The target was a right-handed parallel beta-helix repeat-containing protein from an unclassified Haladaptatus, possibly a single domain of it.

Target sequence: MISSPGTYHITQDIQGGQLAKSCITINASHVTLNGRDHIIIGRGVTDSTAILIQNRMGITDVSVNSVRIRRWNRGVHIVNASQVTVQNVDAWLNAEGVTVWNSSEIKIVGGRLTRNLIGLVVDDSSSQIAVSKAHIEQNQINVDWAYNRSETKTTSNS

Starting nanobody, numbered sequentially along the chain: QVQLQESGGGLVQPGGSLRLSCAASGSTSRIYFVGWYRQAPGKQRELVAAILKSGYIYYADSVKGRFTISRDNAKNTVYLQMNSLKPEDTAVYYCTAKTFGDLRDYWGQGTQVTVSS

The predicted pose of the binder on its target:
Amino acid sequence: MISSPGTYHITQDIQGGQLAKSCITINASHVTLNGRDHIIIGRGVTDSTAILIQNRMGITDVSVNSVRIRRWNRGVHIVNASQVTVQNVDAWLNAEGVTVWNSSEIKIVGGRLTRNLIGLVVDDSSSQIAVSKAHIEQNQINVDWAYNRSETKTTSNS
Amino acid sequence: QVQLQESGGGLVQPGGSLRLSCAASGSTSRIYFVGWYRQAPGKQRELVAAILKSGYIYYADSVKGRFTISRDNAKNTVYLQMNSLKPEDTAVYYCTAKTFGDLRDYWGQGTQVTVSS
Repeated sequence: MISSPGTYHITQDIQGGQLAKSCITINASHVTLNGRDHIIIGRGVTDSTAILIQNRMGITDVSVNSVRIRRWNRGVHIVNASQVTVQNVDAWLNAEGVTVWNSSEIKIVGGRLTRNLIGLVVDDSSSQIAVSKAHIEQNQINVDWAYNRSETKTTSNS
Repeated sequence: QVQLQESGGGLVQPGGSLRLSCAASGSTSRIYFVGWYRQAPGKQRELVAAILKSGYIYYADSVKGRFTISRDNAKNTVYLQMNSLKPEDTAVYYCTAKTFGDLRDYWGQGTQVTVSS
């Protein structure tokens, strides 16, 4: 659990447990997580998340850098957040590589989202999602946009 | 919060057809993904077809051209029409749904499909 501002480093490869929960939870603003190219390996549990960025009060100014993620239900899951950068993250063999719910000003820069069920998921309440220099390819579904970047979309939730 | 009920499985001869149904109830307005997985004995579960709220549709190569997924939003039901069935399609077929705002995925109980002469 990362619950205070600061720069945090992953110093070794991580194997996730069999219980349904997040491996790394960021519930504070102003956090930098440096993966140092280490791998976070899950066990394919249907409710599991490798890196969860979530707080009910909202989160801003978080970066997740240089981490490799496989065998999770969700790789990097961003919830109720703003100004989040996902940089040089490799995610493969997950159900969802990167998932964005109710968030804004999200940047996905570099890295590879490949061989997942869905590479990138963006819900209909998120906005200002930018993808640059990222390989989102060879997934069963590369991108599921409930929201077209910077444009108003027509949705029905009933 | 979401319940899924599968139906339509059974025994059929090679070349025959079946139509599977996945009826969703509960808090269904947040569903963004409905998929059909299958698992044959001794094999890993595989995604066969999926339909997203966005309208995107996926088929596995092994069923493309033979299976059709569709949705009836008024009934909150997703269908899998399986034509030209082969013995290798024999499996338990599971419906699953993903919802925005809930970290858990939802699964049905499964329905057996058996293709044999």

All structures and effects on binding were computed, not measured, and reflect a prediction model's judgment of the interface.

The first trial made the swaps K53→H/D105→K in the nanobody, and predicted binding was much weaker. K53 had no consistent partner, but D105 in CDR3 had formed a salt bridge with target R74 and hydrogen bonds with target N73 and D47. The variant could not be placed reliably, plausibly because lysine brought a positive charge up to that arginine.

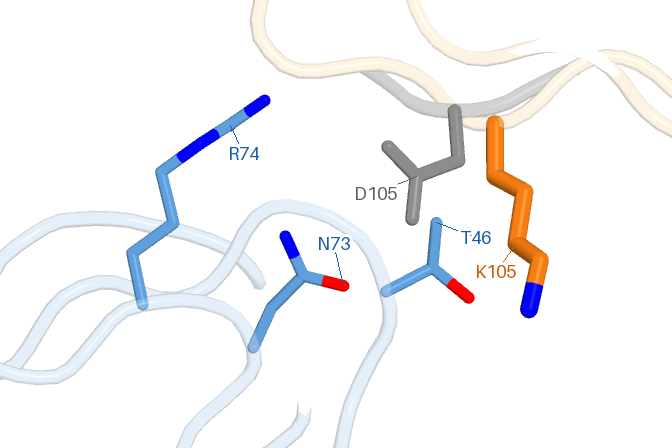
D105→K near target T46, N73 and R74, with the old side chain gray, the new one orange and target residues blue. These views use one predicted model apiece and draw its polar contacts as dashes; only those that persist from model to model count as bonds in the text.

With S54→H/Y58→S, computed binding went down. In CDR2, S54 had hydrogen-bonded to target D144 while Y58 lay against target Q140. No convincing binding mode emerged, so either crowding at 54 or the missing ring at 58 could have been responsible.

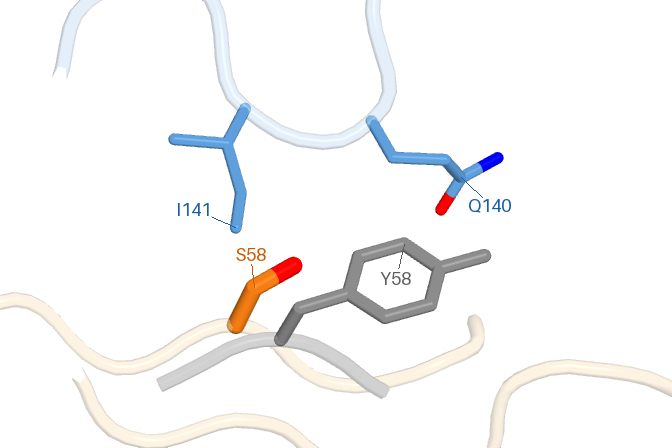
Y58→S beside target Q140 and I141.

Y32→D/L52→F underperformed in silico, leaving the binder's position uncertain. Y32 in CDR1 had hydrogen-bonded to target R74 and E96 and rested on V121, while binder L52 met target I141 and D144. Aspartate may have repelled E96, and phenylalanine may have fitted the leucine's space poorly.

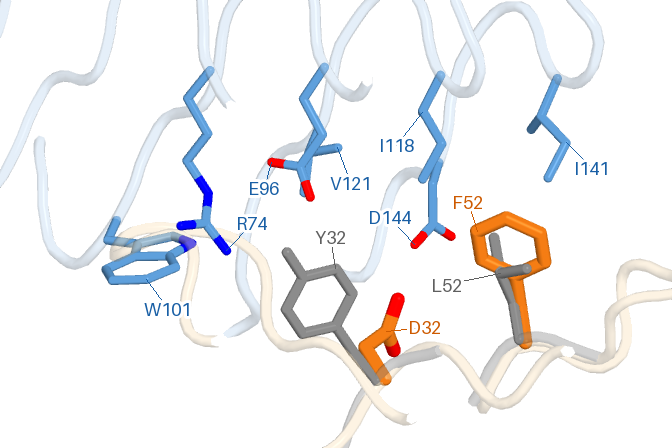
Y32→D/L52→F laid onto the earlier pose, with target R74, E96, V121, I141 and D144.

The modelled interface deteriorated with F100→Y/G101→F in CDR3. F100 had nestled against target W101, D123 and A146, and binder G101 only grazed that tryptophan. The loop may have lacked room for a hydroxyl and another ring, although there was no dependable complex to inspect.

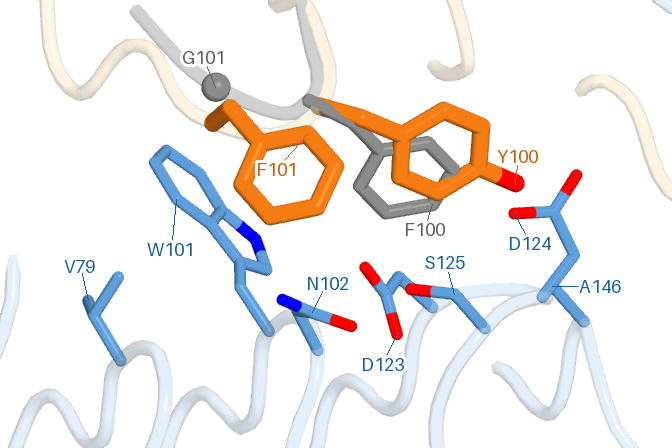
F100→Y/G101→F laid onto the earlier pose, near target W101, D123 and A146.

Y32→K/F33→V made the nanobody less likely to bind, by the model, and gave no settled orientation. Both CDR1 rings were removed, including the one at 33 that had covered target L117 and I118. Valine presumably covered less of that hydrophobic patch, and lysine was probably a poor stand-in for tyrosine's flat face.

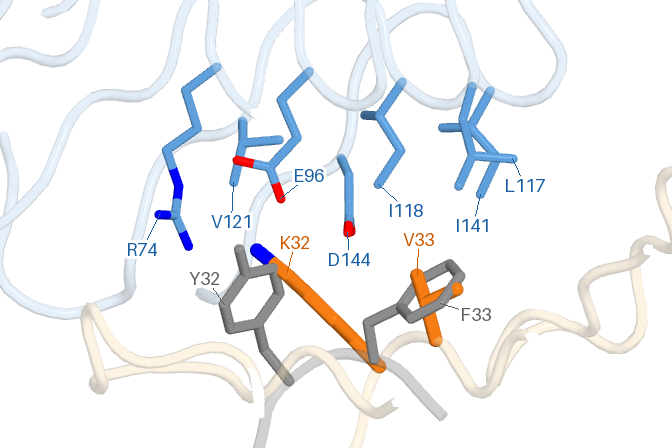
Y32→K/F33→V with target R74, E96, L117, I118 and V121.

After R104→H/D105→Y, computed binding fell steeply. R104 had leaned on target D47, and D105 had supplied the counter-charge to target R74. The variant's placement was unreliable, but a bulky, neutral tyrosine could not have kept that salt bridge.

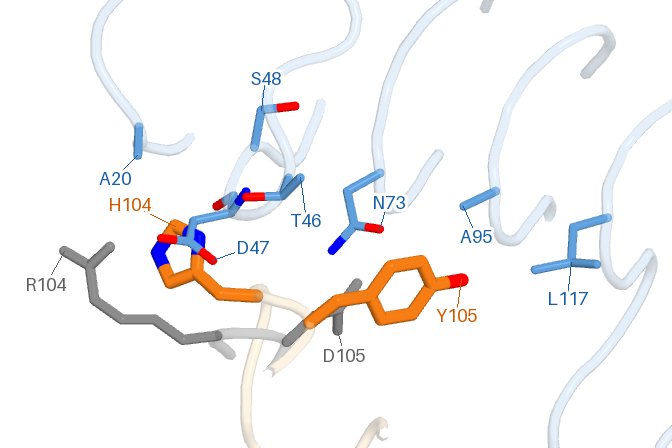
R104→H/D105→Y laid onto the earlier pose, near target T46, D47 and N73.

V34→T/Y56→R improved the modelled interface and became the working design. Position 34 had no lasting target contact in either form. At 56, tyrosine's packing against target I141 gave way to a hydrogen bond from arginine to the backbone of target V143, and binder Y32 also settled against target E96. A polar contact at that strand may have helped, though the swaps were not separated.

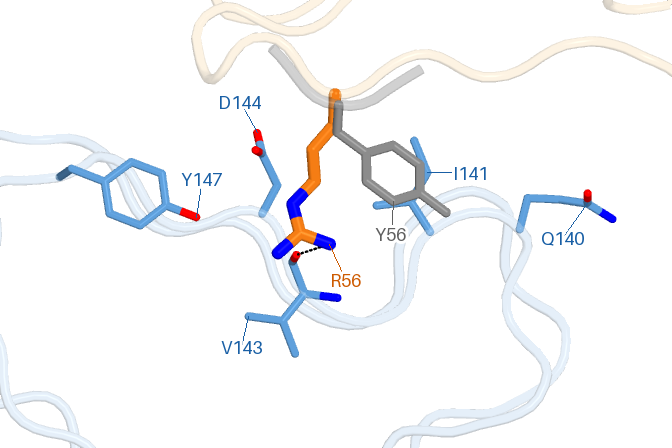
Y56→R among target Q140, I141, V143, D144 and Y147.

Predicted binding was weaker with R56→K/R104→P. Lysine formed a salt bridge with target D144, but proline lost the contact with target D47 and the nanobody docked differently. Proline may have constrained CDR3 in a way the new ion pair could not offset.

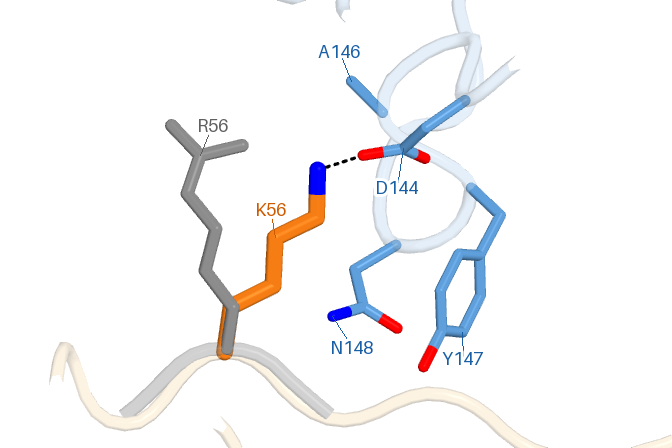
R56→K near target D144, A146 and Y147, with the old binder laid onto the new pose.

T99→S/R104→H outperformed the working design in silico, and both swaps were kept. Serine, like threonine, merely brushed target R74, whereas histidine stayed against target D47 and added a hydrogen bond to it. Binder R56 and Y58 also gained packing on target I141 and L117, respectively. Since histidine was acceptable here, D105→Y was the likelier culprit in the earlier pairing.

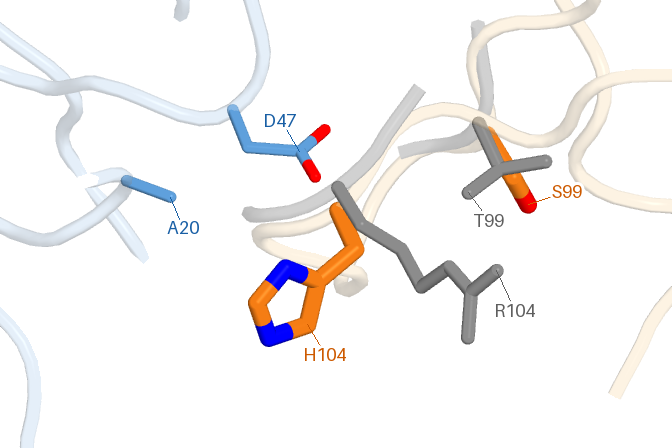
T99→S/R104→H with target A20 and D47.

R30→F/G101→W made the modelled interface deteriorate badly. Both new rings lay against target W101, as R30 had done, but binder H104 lost its hydrogen bond to target D47. The added bulk may have strained CDR3, though these modest contact changes did not explain so large a drop.

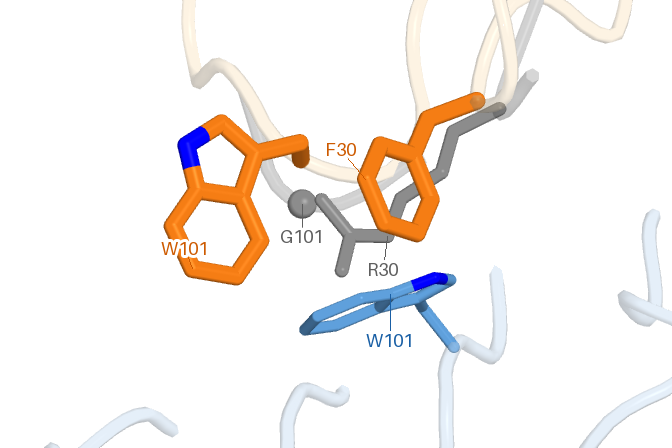
Binder swaps R30→F/G101→W around target W101.

By the model, S99→L/F100→R was far less likely to bind, and no credible complex formed. F100 had been seated among target W101, V121, D123 and A146. Arginine may have suited this largely nonpolar site poorly despite the aspartate, or leucine may have crowded the loop where serine had only skimmed target R74.

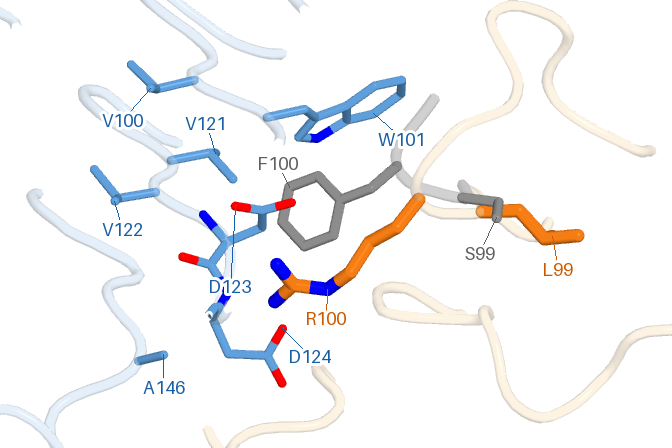
S99→L/F100→R with target W101, V121, D123 and A146.

Computed binding dropped sharply with S54→G/L103→F. Phenylalanine kept the leucine's backbone hydrogen bond to target R74 and its packing on target L52, and reached target Q54 and H77 too. However, glycine lost the hydrogen bond to target D144, and binder R56 and Y58 came off target I141 and L117. A looser CDR2 may have outweighed the broader CDR3 contact.

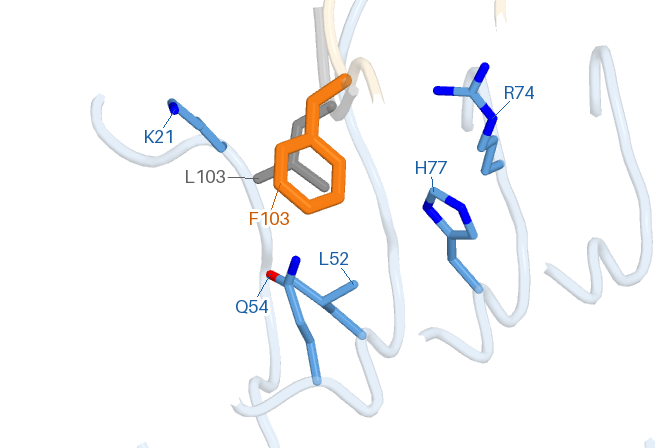
L103→F beside target L52, Q54, R74 and H77.

Y32→F/R56→S left predicted binding essentially unchanged and was not adopted. Phenylalanine still rested on target E96 and V121 without tyrosine's hydrogen bonds. Serine gave up the packing on target I141 and the salt bridge to D144 that R56 made in the working design. Unless the swaps offset each other, the ring at 32 mattered more than its hydroxyl, and the charge at 56 was dispensable.

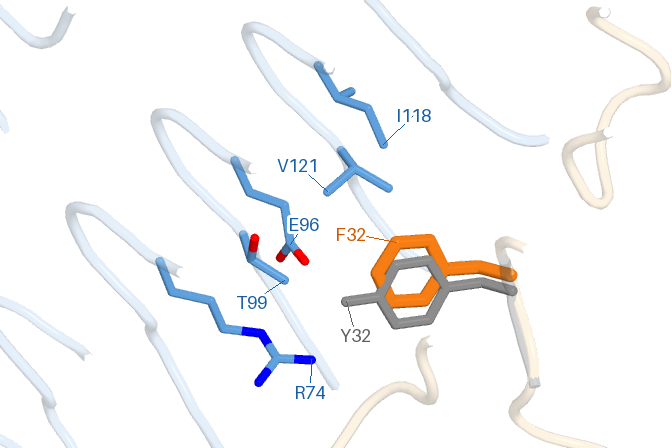
Y32→F with target R74, E96, I118 and V121.

R30→T/S54→Y underperformed heavily in silico. Threonine no longer reached target W101, and position 54 traded its hydrogen bond to target D144 for a glancing touch on target R74. The nanobody shifted, and its F100 lost target A146. Like the histidine and glycine trials, this suggested a preference for serine at 54, without isolating it.

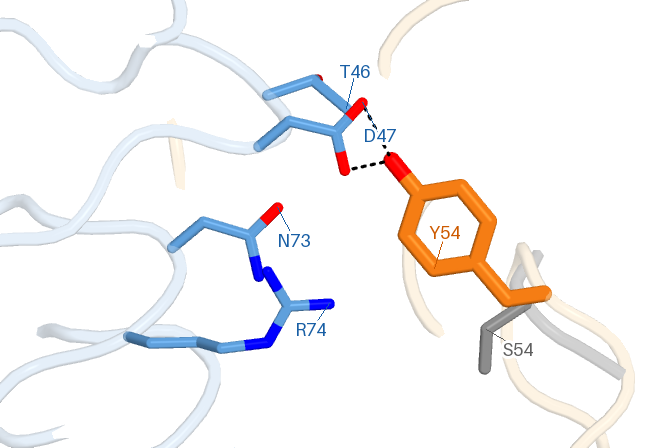
S54→Y near target T46, D47, N73 and R74, with the old binder laid onto the new pose.

With Y32→S/L52→A, predicted binding was far weaker and the docking became uncertain. These swaps shortened the side chains that had covered target E96 and V121 from CDR1 and target I141 and D144 from CDR2, probably leaving both patches underfilled.

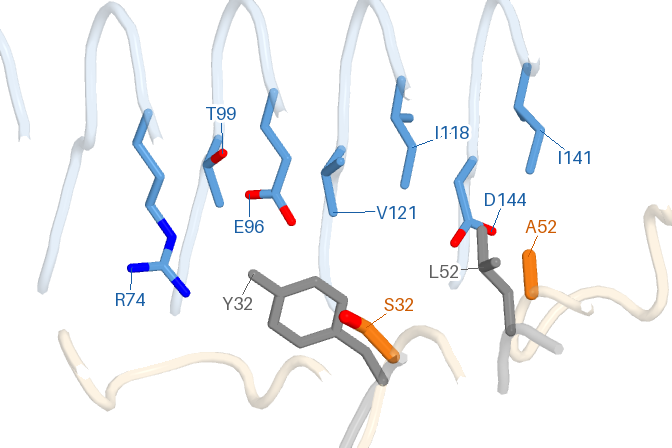
Y32→S/L52→A with target R74, E96, V121, I141 and D144.

Y32→N/S99→G lowered computed binding. The nanobody took a different orientation, with N32 against target L117 instead of R74, E96 and V121, and position 99 grazing target L117 instead of R74. Loss of the ring was again a plausible cause, perhaps compounded by glycine's flexibility.

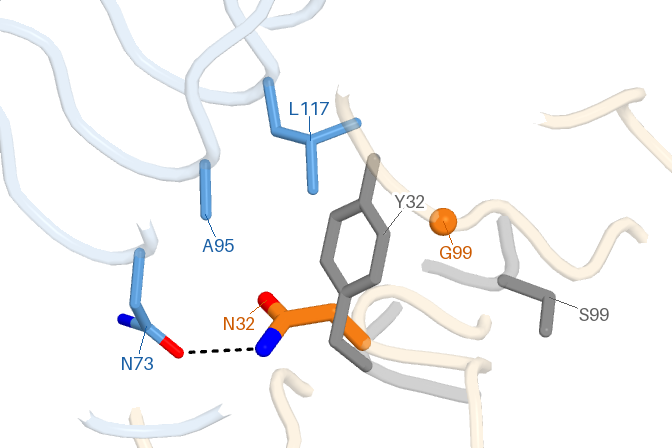
Y32→N/S99→G near target N73, A95 and L117, with the old binder laid onto the new pose.

R56→N/H104→D gave stronger predicted binding and was carried forward. Asparagine stayed against target I141 and replaced the salt bridge to D144 with a hydrogen bond. D104 had no regular target partner, and binder D105 lost its backbone hydrogen bond to target D47 but also escaped that residue's negative charge. Less repulsion or a neater fit at 56 could have explained the gain.

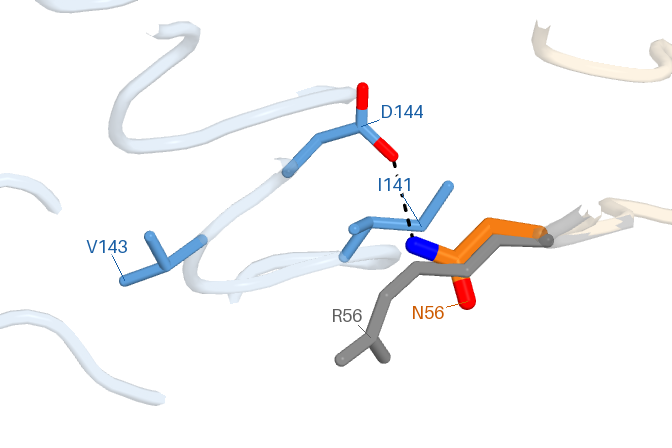
R56→N beside target I141, V143 and D144.

That design, V34→T/Y56→N/T99→S/R104→D relative to the start, was the best overall. Its interface was confidently modelled, and it far outperformed the starting nanobody in silico.

Final sequence: QVQLQESGGGLVQPGGSLRLSCAASGSTSRIYFTGWYRQAPGKQRELVAAILKSGNIYYADSVKGRFTISRDNAKNTVYLQMNSLKPEDTAVYYCTAKSFGDLDDYWGQGTQVTVSS

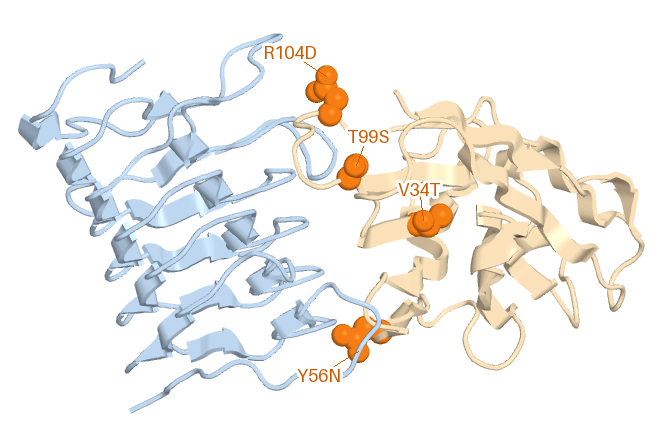
The whole final complex, with the target pale blue, the binder pale orange and side chains that differ from the start as orange spheres.

The predictions favored a binder that covered the target's nonpolar patches and paired with the polar residues beside them, although every swap came with a partner, so preferences at single positions remained inferences. Packing rested on an aromatic ring at binder position 32 against target E96 and V121, F33 and Y58 against target L117, and F100 among target W101, V121, D123 and A146. Leucines appeared to suit binder position 52, against target I118 and I141, and position 103, against target L52.

For the polar contacts, the predictions favored compact hydrogen-bonding side chains, S54 and N56, facing target D144, and D105 alongside K98 at target N73. Binder positions 56 and 104 accepted quite different residues and needed no positive charge. The changes to avoid, by the model, were removing the rings at 32, 33, 58 or 100, replacing S54 or D105, and adding bulk at 101 or 103, even where that bulk touched more of the target.